Researcher: The target is a Spirochaetota protein containing a pyridoxamine 5'-phosphate oxidase N-terminal domain, and this sequence may be just one domain of it: MDKYAVLNEVRSLIDEVKFGVLATVDADGYPHQRWMSPVLLPRFPGSLFCVTSEKFGKIAQLEKNPQVSWIFQSMGLDRVATVQGRVEIVRDPMLAAEVQEAIGPRLRVFWKYAEDPSKLVVLETTIEEYQFFAPLKSINEYVKAKAVSYES

The starting design is a 68-residue minibinder: NALQLYKEIFDLAESDEAQRVLLNDAEARDIYMRAYISLQDPSSPAPSYEELRRLRDMLREAIRRAQQ

The predicted pose of the binder on its target:
């Protein structure tokens, strides 16, 4: 299976399940996990985007330790995708608005009724490695997103 | 189980009909927002199972009526 086919399976599963688990590392080295609902933007094929709140207190972890892992799984557990990458806070208000629009109905109520939308934080995970696992179809593929070195 | 109710509610919320319920019914909206927040923040109080069932049923009914 070529790397683009594997990435398409990962993207398809993310769109299907809409929720995954994001793992982060705190300053003491302990992992923390929570459910998140990311979206994919077509013009950023190597990224996942999600929205969270400043008041949940996890932003400082990400600024100190930006390396993260995501796991997504189908409800029947017959397909699993993982993503390793790095998280950044989206500073561009136009990109942040684009993410908000792409998340669409899942967050529309929050955007209309949010007490202070400036407290919402948009995060971008840049994909560095990904895996797709579907054992009933004999698929277990692991890919590094940087496949080509220009130095060599 | 409760995780399946969460997924079902968020899937139903993709429709315009469900969005109209959430925009016009403050109780439904409050349950929905608490459901979403509790996924990202374990310390945040989650809706009860009965509240989730009631929301799911309201959204299903709104979609069903629009198909008539």
């Amino acid at each position: 299976m070529d790397k683009y086919a594997v990435l398409n399976e990962v993207r398809s599963l993310i769109d299907e399940v809409k929720f995954g688990v994001l793992a982060t590392v705190d300053a003491d080295g302990y992992p923390h996990q929570r459910w998140m609902s990311p979206v994919l933007l077509p013009r950023f094929p190597g990224s996942l985007f999600c929205v969270t709140s400043e008041k949940f207190g996890k932003i400082a972890q990400l600024e100190k330790n930006p390396q993260v892992s995501w796991i997504f799984q189908s409800m029947g557990l017959d397909r699993v995708a993982t993503v390793q990458g790095r998280v950044e806070i989206v500073r561009d208000p136009m990109l942040a608005a684009e993410v908000q629009e792409a998340i669409g109905p899942r967050l529309r109520v929050f955007w209309k009724y949010a007490e202070d939308p400036s407290k919402l934080v948009v995060l971008e995970t840049t994909i560095e490695e990904y895996q797709f696992f579907a054992p009933l179809k004999s698929i277990n593929e692991y890919v590094k997103a940087k496949a080509v070195s220009y130095e060599s | 189980n409760a995780l399946q109710l969460y997924k079902e509610i968020f899937d139903l919320a993709e429709s315009d009909e469900a969005q109209r319920v959430l925009l016009n019914d403050a109780e439904a909206r409050d349950i929905y927002m608490r459901a979403y927040i509790s996924l990202q923040d374990p310390s945040s109080p989650a809706p009860s199972y009965e509240e989730l069932r009631r929301l799911r049923d309201m959204l299903r009914e709104a979609i069903r009526r629009a198909q008539q």

What is the site like?

Modeller: It spans target strands, loops and helices, mixing hydrophobic residues such as F19, W35, F56, V109 and F110 with basic ones such as K55, K58 and R106. Every structure and outcome here is computed from modelled interfaces, not measured. Each step is compared with the incumbent, the best design so far. Initially that is the starting design, which has no reliable placement on the target.

Researcher: Then binder L39, in helix 3, has no known partners. Would L to W at position 39 leave binding unaffected?

Modeller: No, predicted binding drops. The binder remains unplaced, so contacts cannot say why.

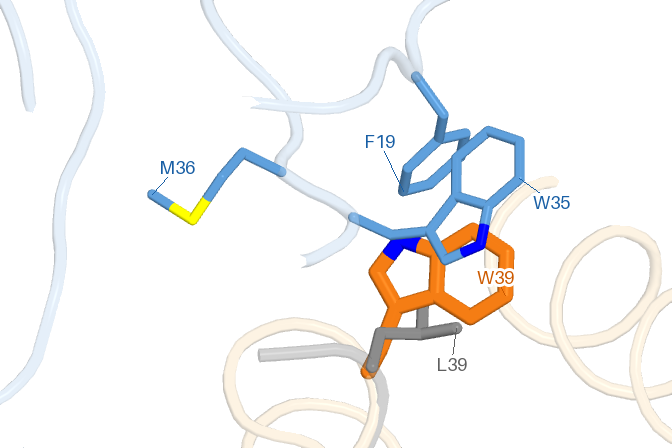
L to W at position 39 near target F19, W35 and M36, with the old side chain gray, the new one orange and target residues blue. The close-ups each come from a single predicted structure, whose polar contacts are dashed; the discussion ignores those that don't recur across predictions.

Researcher: Y36, in the same helix, also lacks defined contacts. Does Y to F at position 36 make a poorer binder?

Modeller: No, an equivalent one is predicted. With placement still uncertain, we learn little about the hydroxyl.

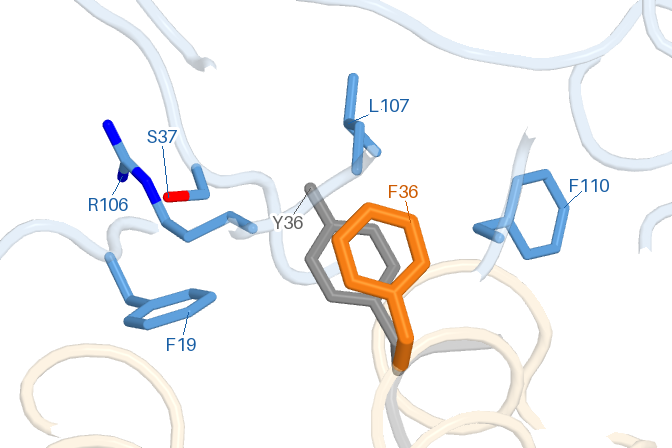
Y to F at position 36 near target F19, L107 and F110.

Researcher: Consider F to L at position 10, in helix 1, again without known partners. Does it raise, lower or preserve binding?

Modeller: It preserves predicted binding. L10 does settle against target F19 and R106, but that brings no clear gain, so the incumbent stays.

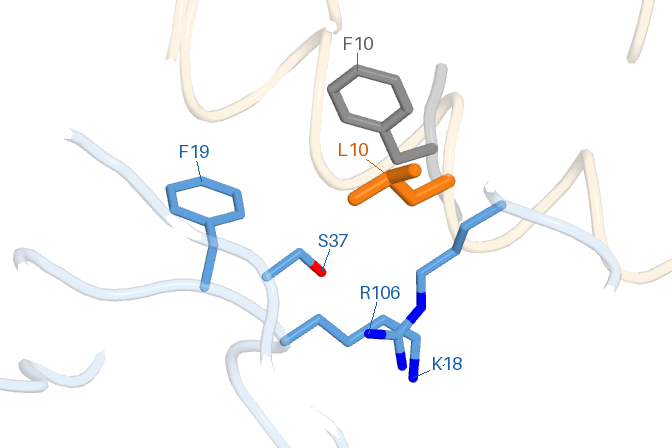
F to L at position 10 near target F19 and R106.

Researcher: Imagine only E to L at position 14, another helix 1 residue without defined contacts. How would affinity compare?

Modeller: Predicted affinity is comparable. Trading charge for a hydrophobic side chain leaves the binder unplaced.

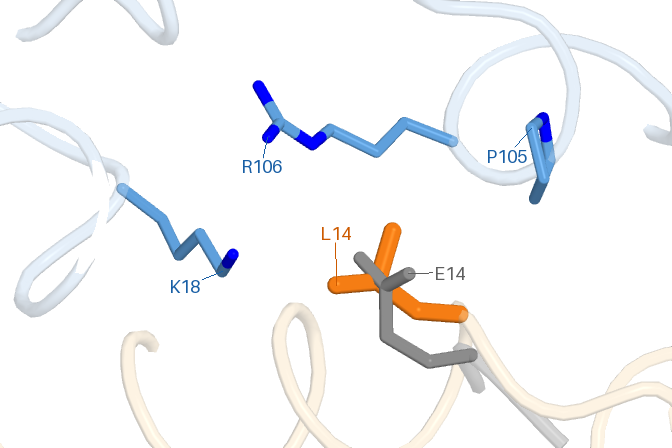
E to L at position 14 near target K18, P105 and R106.

Researcher: Nearby D11 has no established partner either. Would D to Y at position 11 leave binding unchanged?

Modeller: Yes, essentially unchanged in the prediction. The added ring yields no dependable placement.

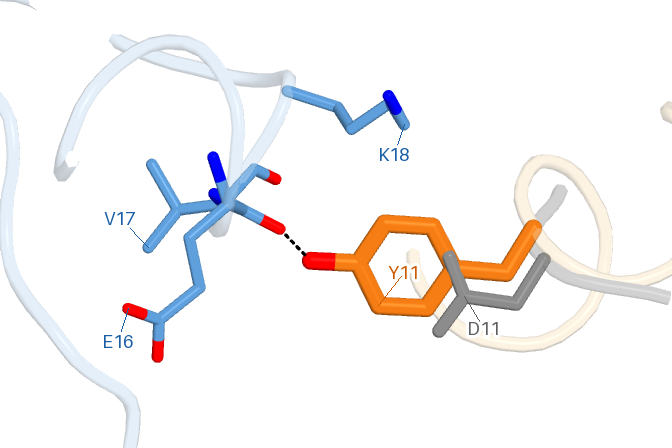
D to Y at position 11 near target E16, V17 and K18.

Researcher: Back to the unplaced E14. Is the variant with E to A at position 14 a poorer binder?

Modeller: No, it is predicted to be equivalent, and still unplaced. Neutral results in such a background may say little about a position's value.

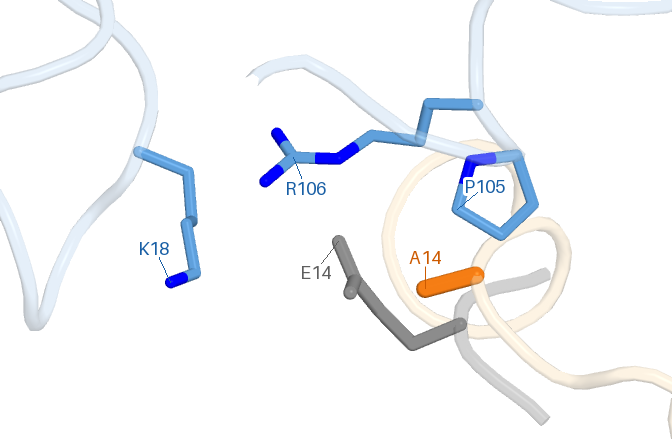
E to A at position 14 near target K18, P105 and R106.

Researcher: Take K to F at position 7, in helix 1, where the lysine has no defined contacts. What happens to binding?

Modeller: Predicted binding rises, and this becomes the incumbent. The binder now takes a definite position, with F7 against target F19 and W35. The ring probably anchors it on that aromatic patch.

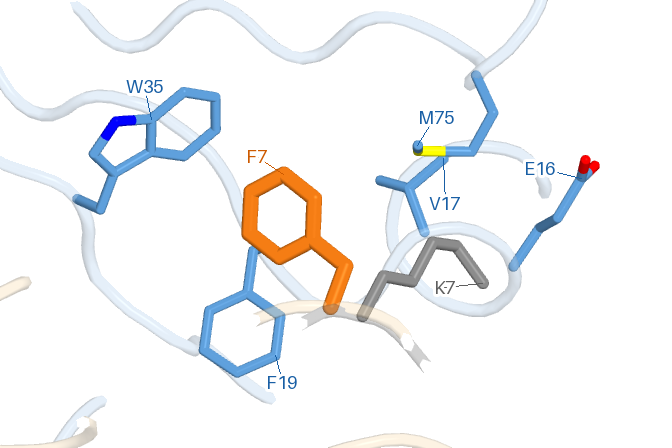
K to F at position 7 near target F19, W35 and M75.

Researcher: In that incumbent, Q40 in helix 3 touches target M36, T52 and F56. It hydrogen-bonds to T52 and the V51 backbone, and through its own backbone to K58. How would affinity compare with Q to E at position 40?

Modeller: Predicted affinity is higher, and the mutation is kept. E40 loses the V51 bond but retains M36, F56 and the T52 hydrogen bond, and forms a salt bridge with K58. Binder Q4 also reaches target M75. The likely benefit is charge pairing from a side chain of almost the same shape.

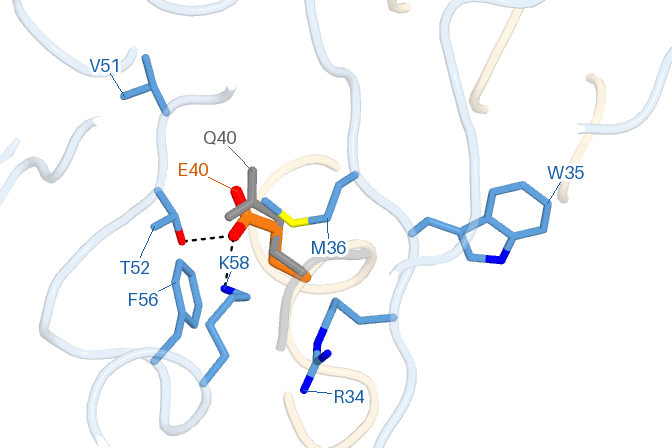
Q to E at position 40 near target M36, T52, F56 and K58.

Researcher: Binder I37, a turn earlier, rests against target F56. Would I to E at position 37 leave binding unaffected?

Modeller: No, predicted binding rises, so E37 joins the incumbent. It still touches F56 and adds a salt bridge with target K55, suggesting that this basic edge suits acids. Binder F10, A13 and Y32 gain contact with target L107, R106 and F110 respectively, while binder M33 loses V109.

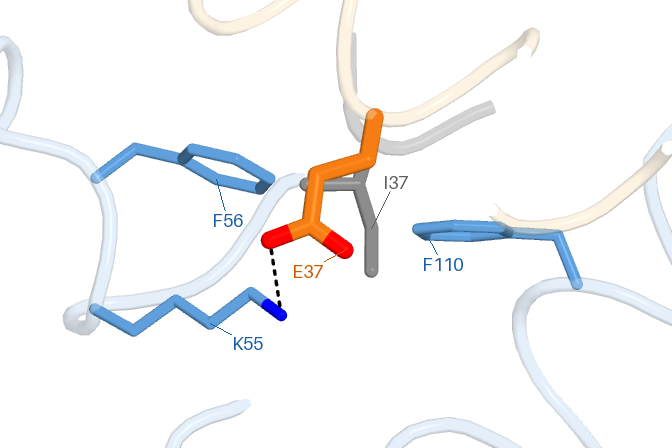
I to E at position 37 near target K55, F56 and F110.

Researcher: L23, in helix 2, lies against target K112 and Y113. Does L to F at position 23 give a poorer binder?

Modeller: Yes, a poorer one is predicted. F23 keeps both partners and adds V109, but binder F10 loses target L107 and binder Y32 loses target F110. The larger ring may nudge the binder out of its fit.

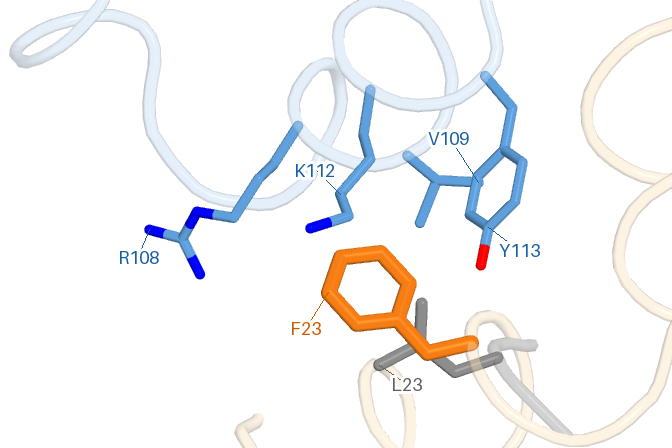
L to F at position 23 near target V109, K112 and Y113.

Researcher: Consider the reversal, F to K at position 7, where the ring meets target F19 and W35. Does it raise, lower or preserve binding?

Modeller: It lowers predicted binding. K7 touches target M75 instead, and the same F10 and Y32 contacts go. The aromatic anchor seems to matter even with both new glutamates present.

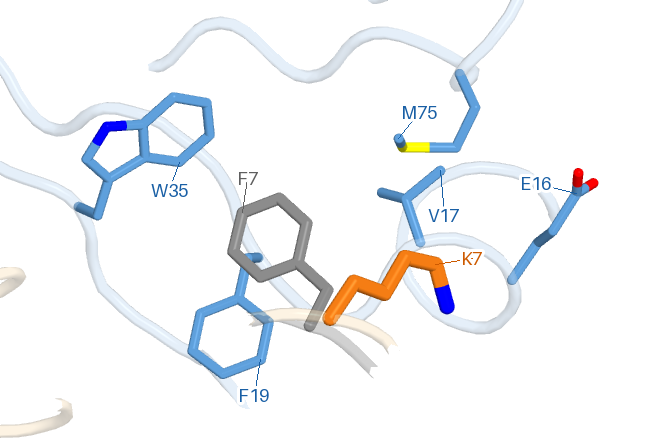
F to K at position 7 near target F19, W35 and M75.

Researcher: E40 touches target M36, F56 and K58, with its hydrogen bond to T52 and salt bridge to K58. Imagine E to I at position 40. How would affinity compare?

Modeller: Predicted affinity is far lower, and the binder can no longer be placed reliably. Glutamine and glutamate can both hydrogen-bond here, whereas isoleucine's side chain cannot, which probably explains the loss.

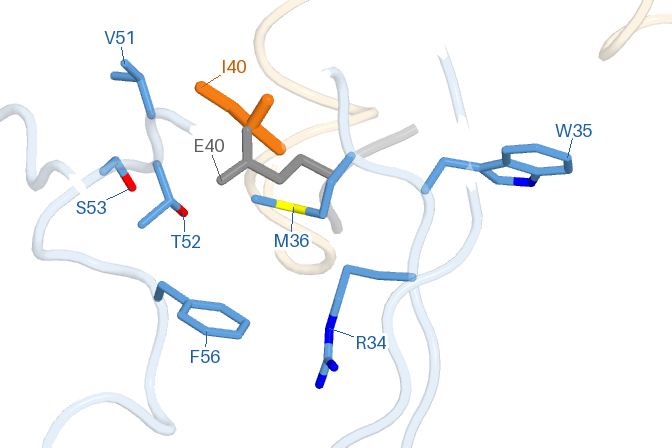
E to I at position 40 near target M36, T52 and F56.

Researcher: A13, in helix 1, touches target R106. Would A to V at position 13 leave binding as it is?

Modeller: No, predicted binding drops. V13 still meets R106, but binder E14 loses its packing there, and the F10 contact with L107 and Y32 contact with F110 disappear. A branched side chain may crowd this spot.

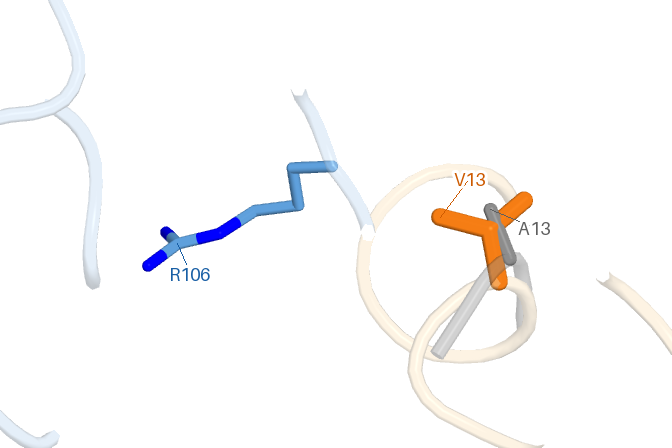
A to V at position 13 beside target R106.

Researcher: L22, in helix 2, sits against target V109. Does L to S at position 22 make a poorer binder?

Modeller: Yes, a far poorer one is predicted. S22 still touches V109, but binder A13 loses R106 and Y32 loses F110. Small, polar serine probably covers the valine poorly and may also destabilize the binder's helix.

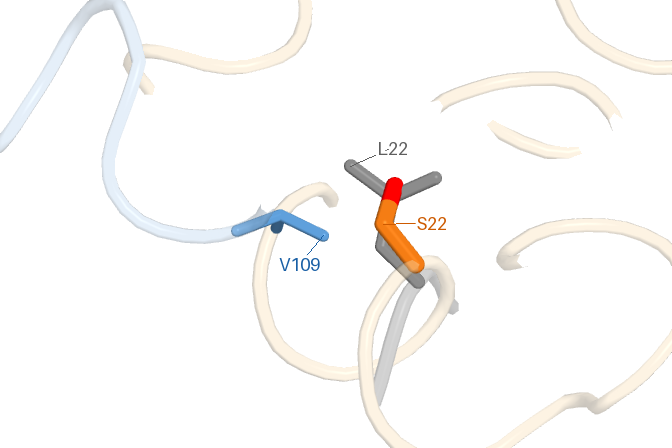
L to S at position 22 beside target V109.

Researcher: Binder Y36 now contacts target F19, L107 and F110. What does Y to I at position 36 do to binding?

Modeller: It lowers predicted binding. I36 keeps L107 and F110 but misses F19. Binder M33 regains V109, while F10 loses L107 and Y32 loses its packing against V109 and F110. An aromatic ring's reach seems useful, which is compatible with the earlier neutral phenylalanine, though that binder was unplaced.

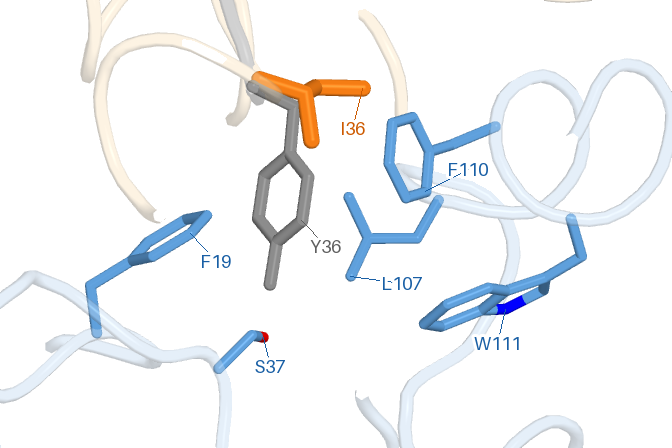
Y to I at position 36 near target F19, L107 and F110.

Researcher: Y6, in helix 1, makes no consistent contact with the target. With only Y to H at position 6, how would affinity compare?

Modeller: Predicted affinity is higher, and this becomes the incumbent. H6 has no lasting target partner either, so the contacts do not explain the gain.

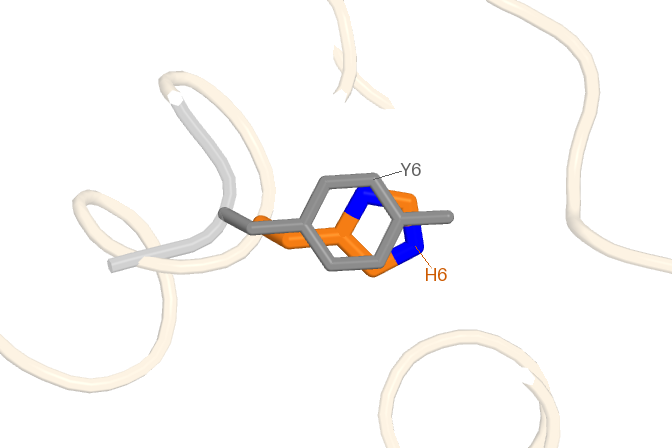
Y to H at position 6, with no target residue close enough to draw.

Researcher: Binder E14 now lies against target R106 and forms a salt bridge with it. Would E to D at position 14 leave binding unaffected?

Modeller: No, predicted binding drops. D14 keeps both interactions and even adds a hydrogen bond to the R106 backbone, so the contacts offer no explanation. Aspartate's weaker helix preference might contribute. Leucine and alanine, both good helix formers, were neutral here, although in an unplaced binder.

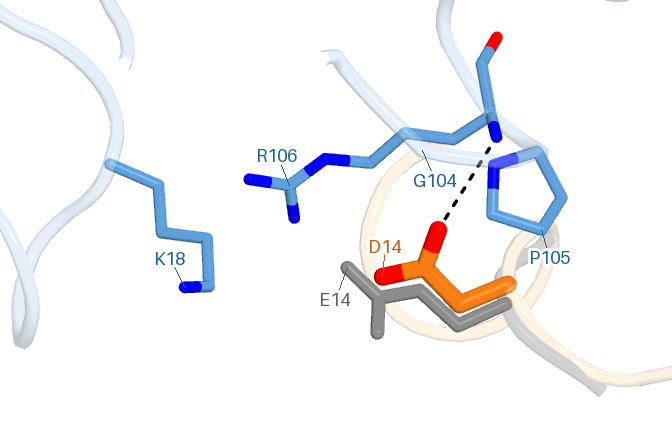
E to D at position 14 near target P105 and R106.

Researcher: S48, in a binder loop, has no regular target contact. Is the variant with S to T at position 48 a poorer binder?

Modeller: No, it is predicted to be equivalent. T48 likewise finds no partner, and the mutation is not kept.

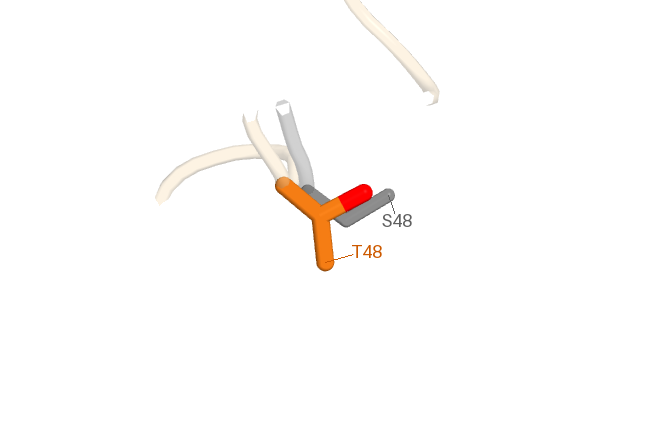
S to T at position 48, with no target residue close enough to draw.

Researcher: Which design is best overall?

Modeller: The one carrying H6, F7, E37 and E40, which has a confidently modelled interface and is predicted to bind far better than the start: NALQLHFEIFDLAESDEAQRVLLNDAEARDIYMRAYESLEDPSSPAPSYEELRRLRDMLREAIRRAQQ

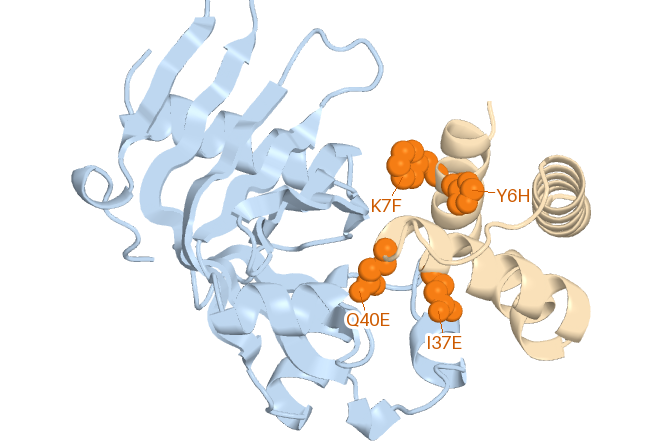
The final complex, with the target pale blue, the binder pale orange and side chains that differ from the start as orange spheres.

Researcher: What does this target want from a binder?

Modeller: The predictions favor a hydrophobic centre flanked by acids. Binder F7 and L39 cover target F19 and W35, aromatic Y36 spans F19, L107 and F110, and L22 covers V109. Binder F10, Y32 and M33 fill out that surface. Glutamates at binder positions 40, 37 and 14 pair with target K58, K55 and R106 respectively, with E40 also hydrogen-bonding to T52. Histidine is favored over tyrosine at position 6, for no evident reason.

The predictions most strongly disfavor isoleucine at binder position 40 and serine at 22. They also argue against lysine at 7, aspartate at 14, isoleucine at 36, and extra bulk at 13, 23 and, less certainly, 39. An added contact at the mutated residue is no guarantee of a gain, since the rest of the interface has to keep its fit.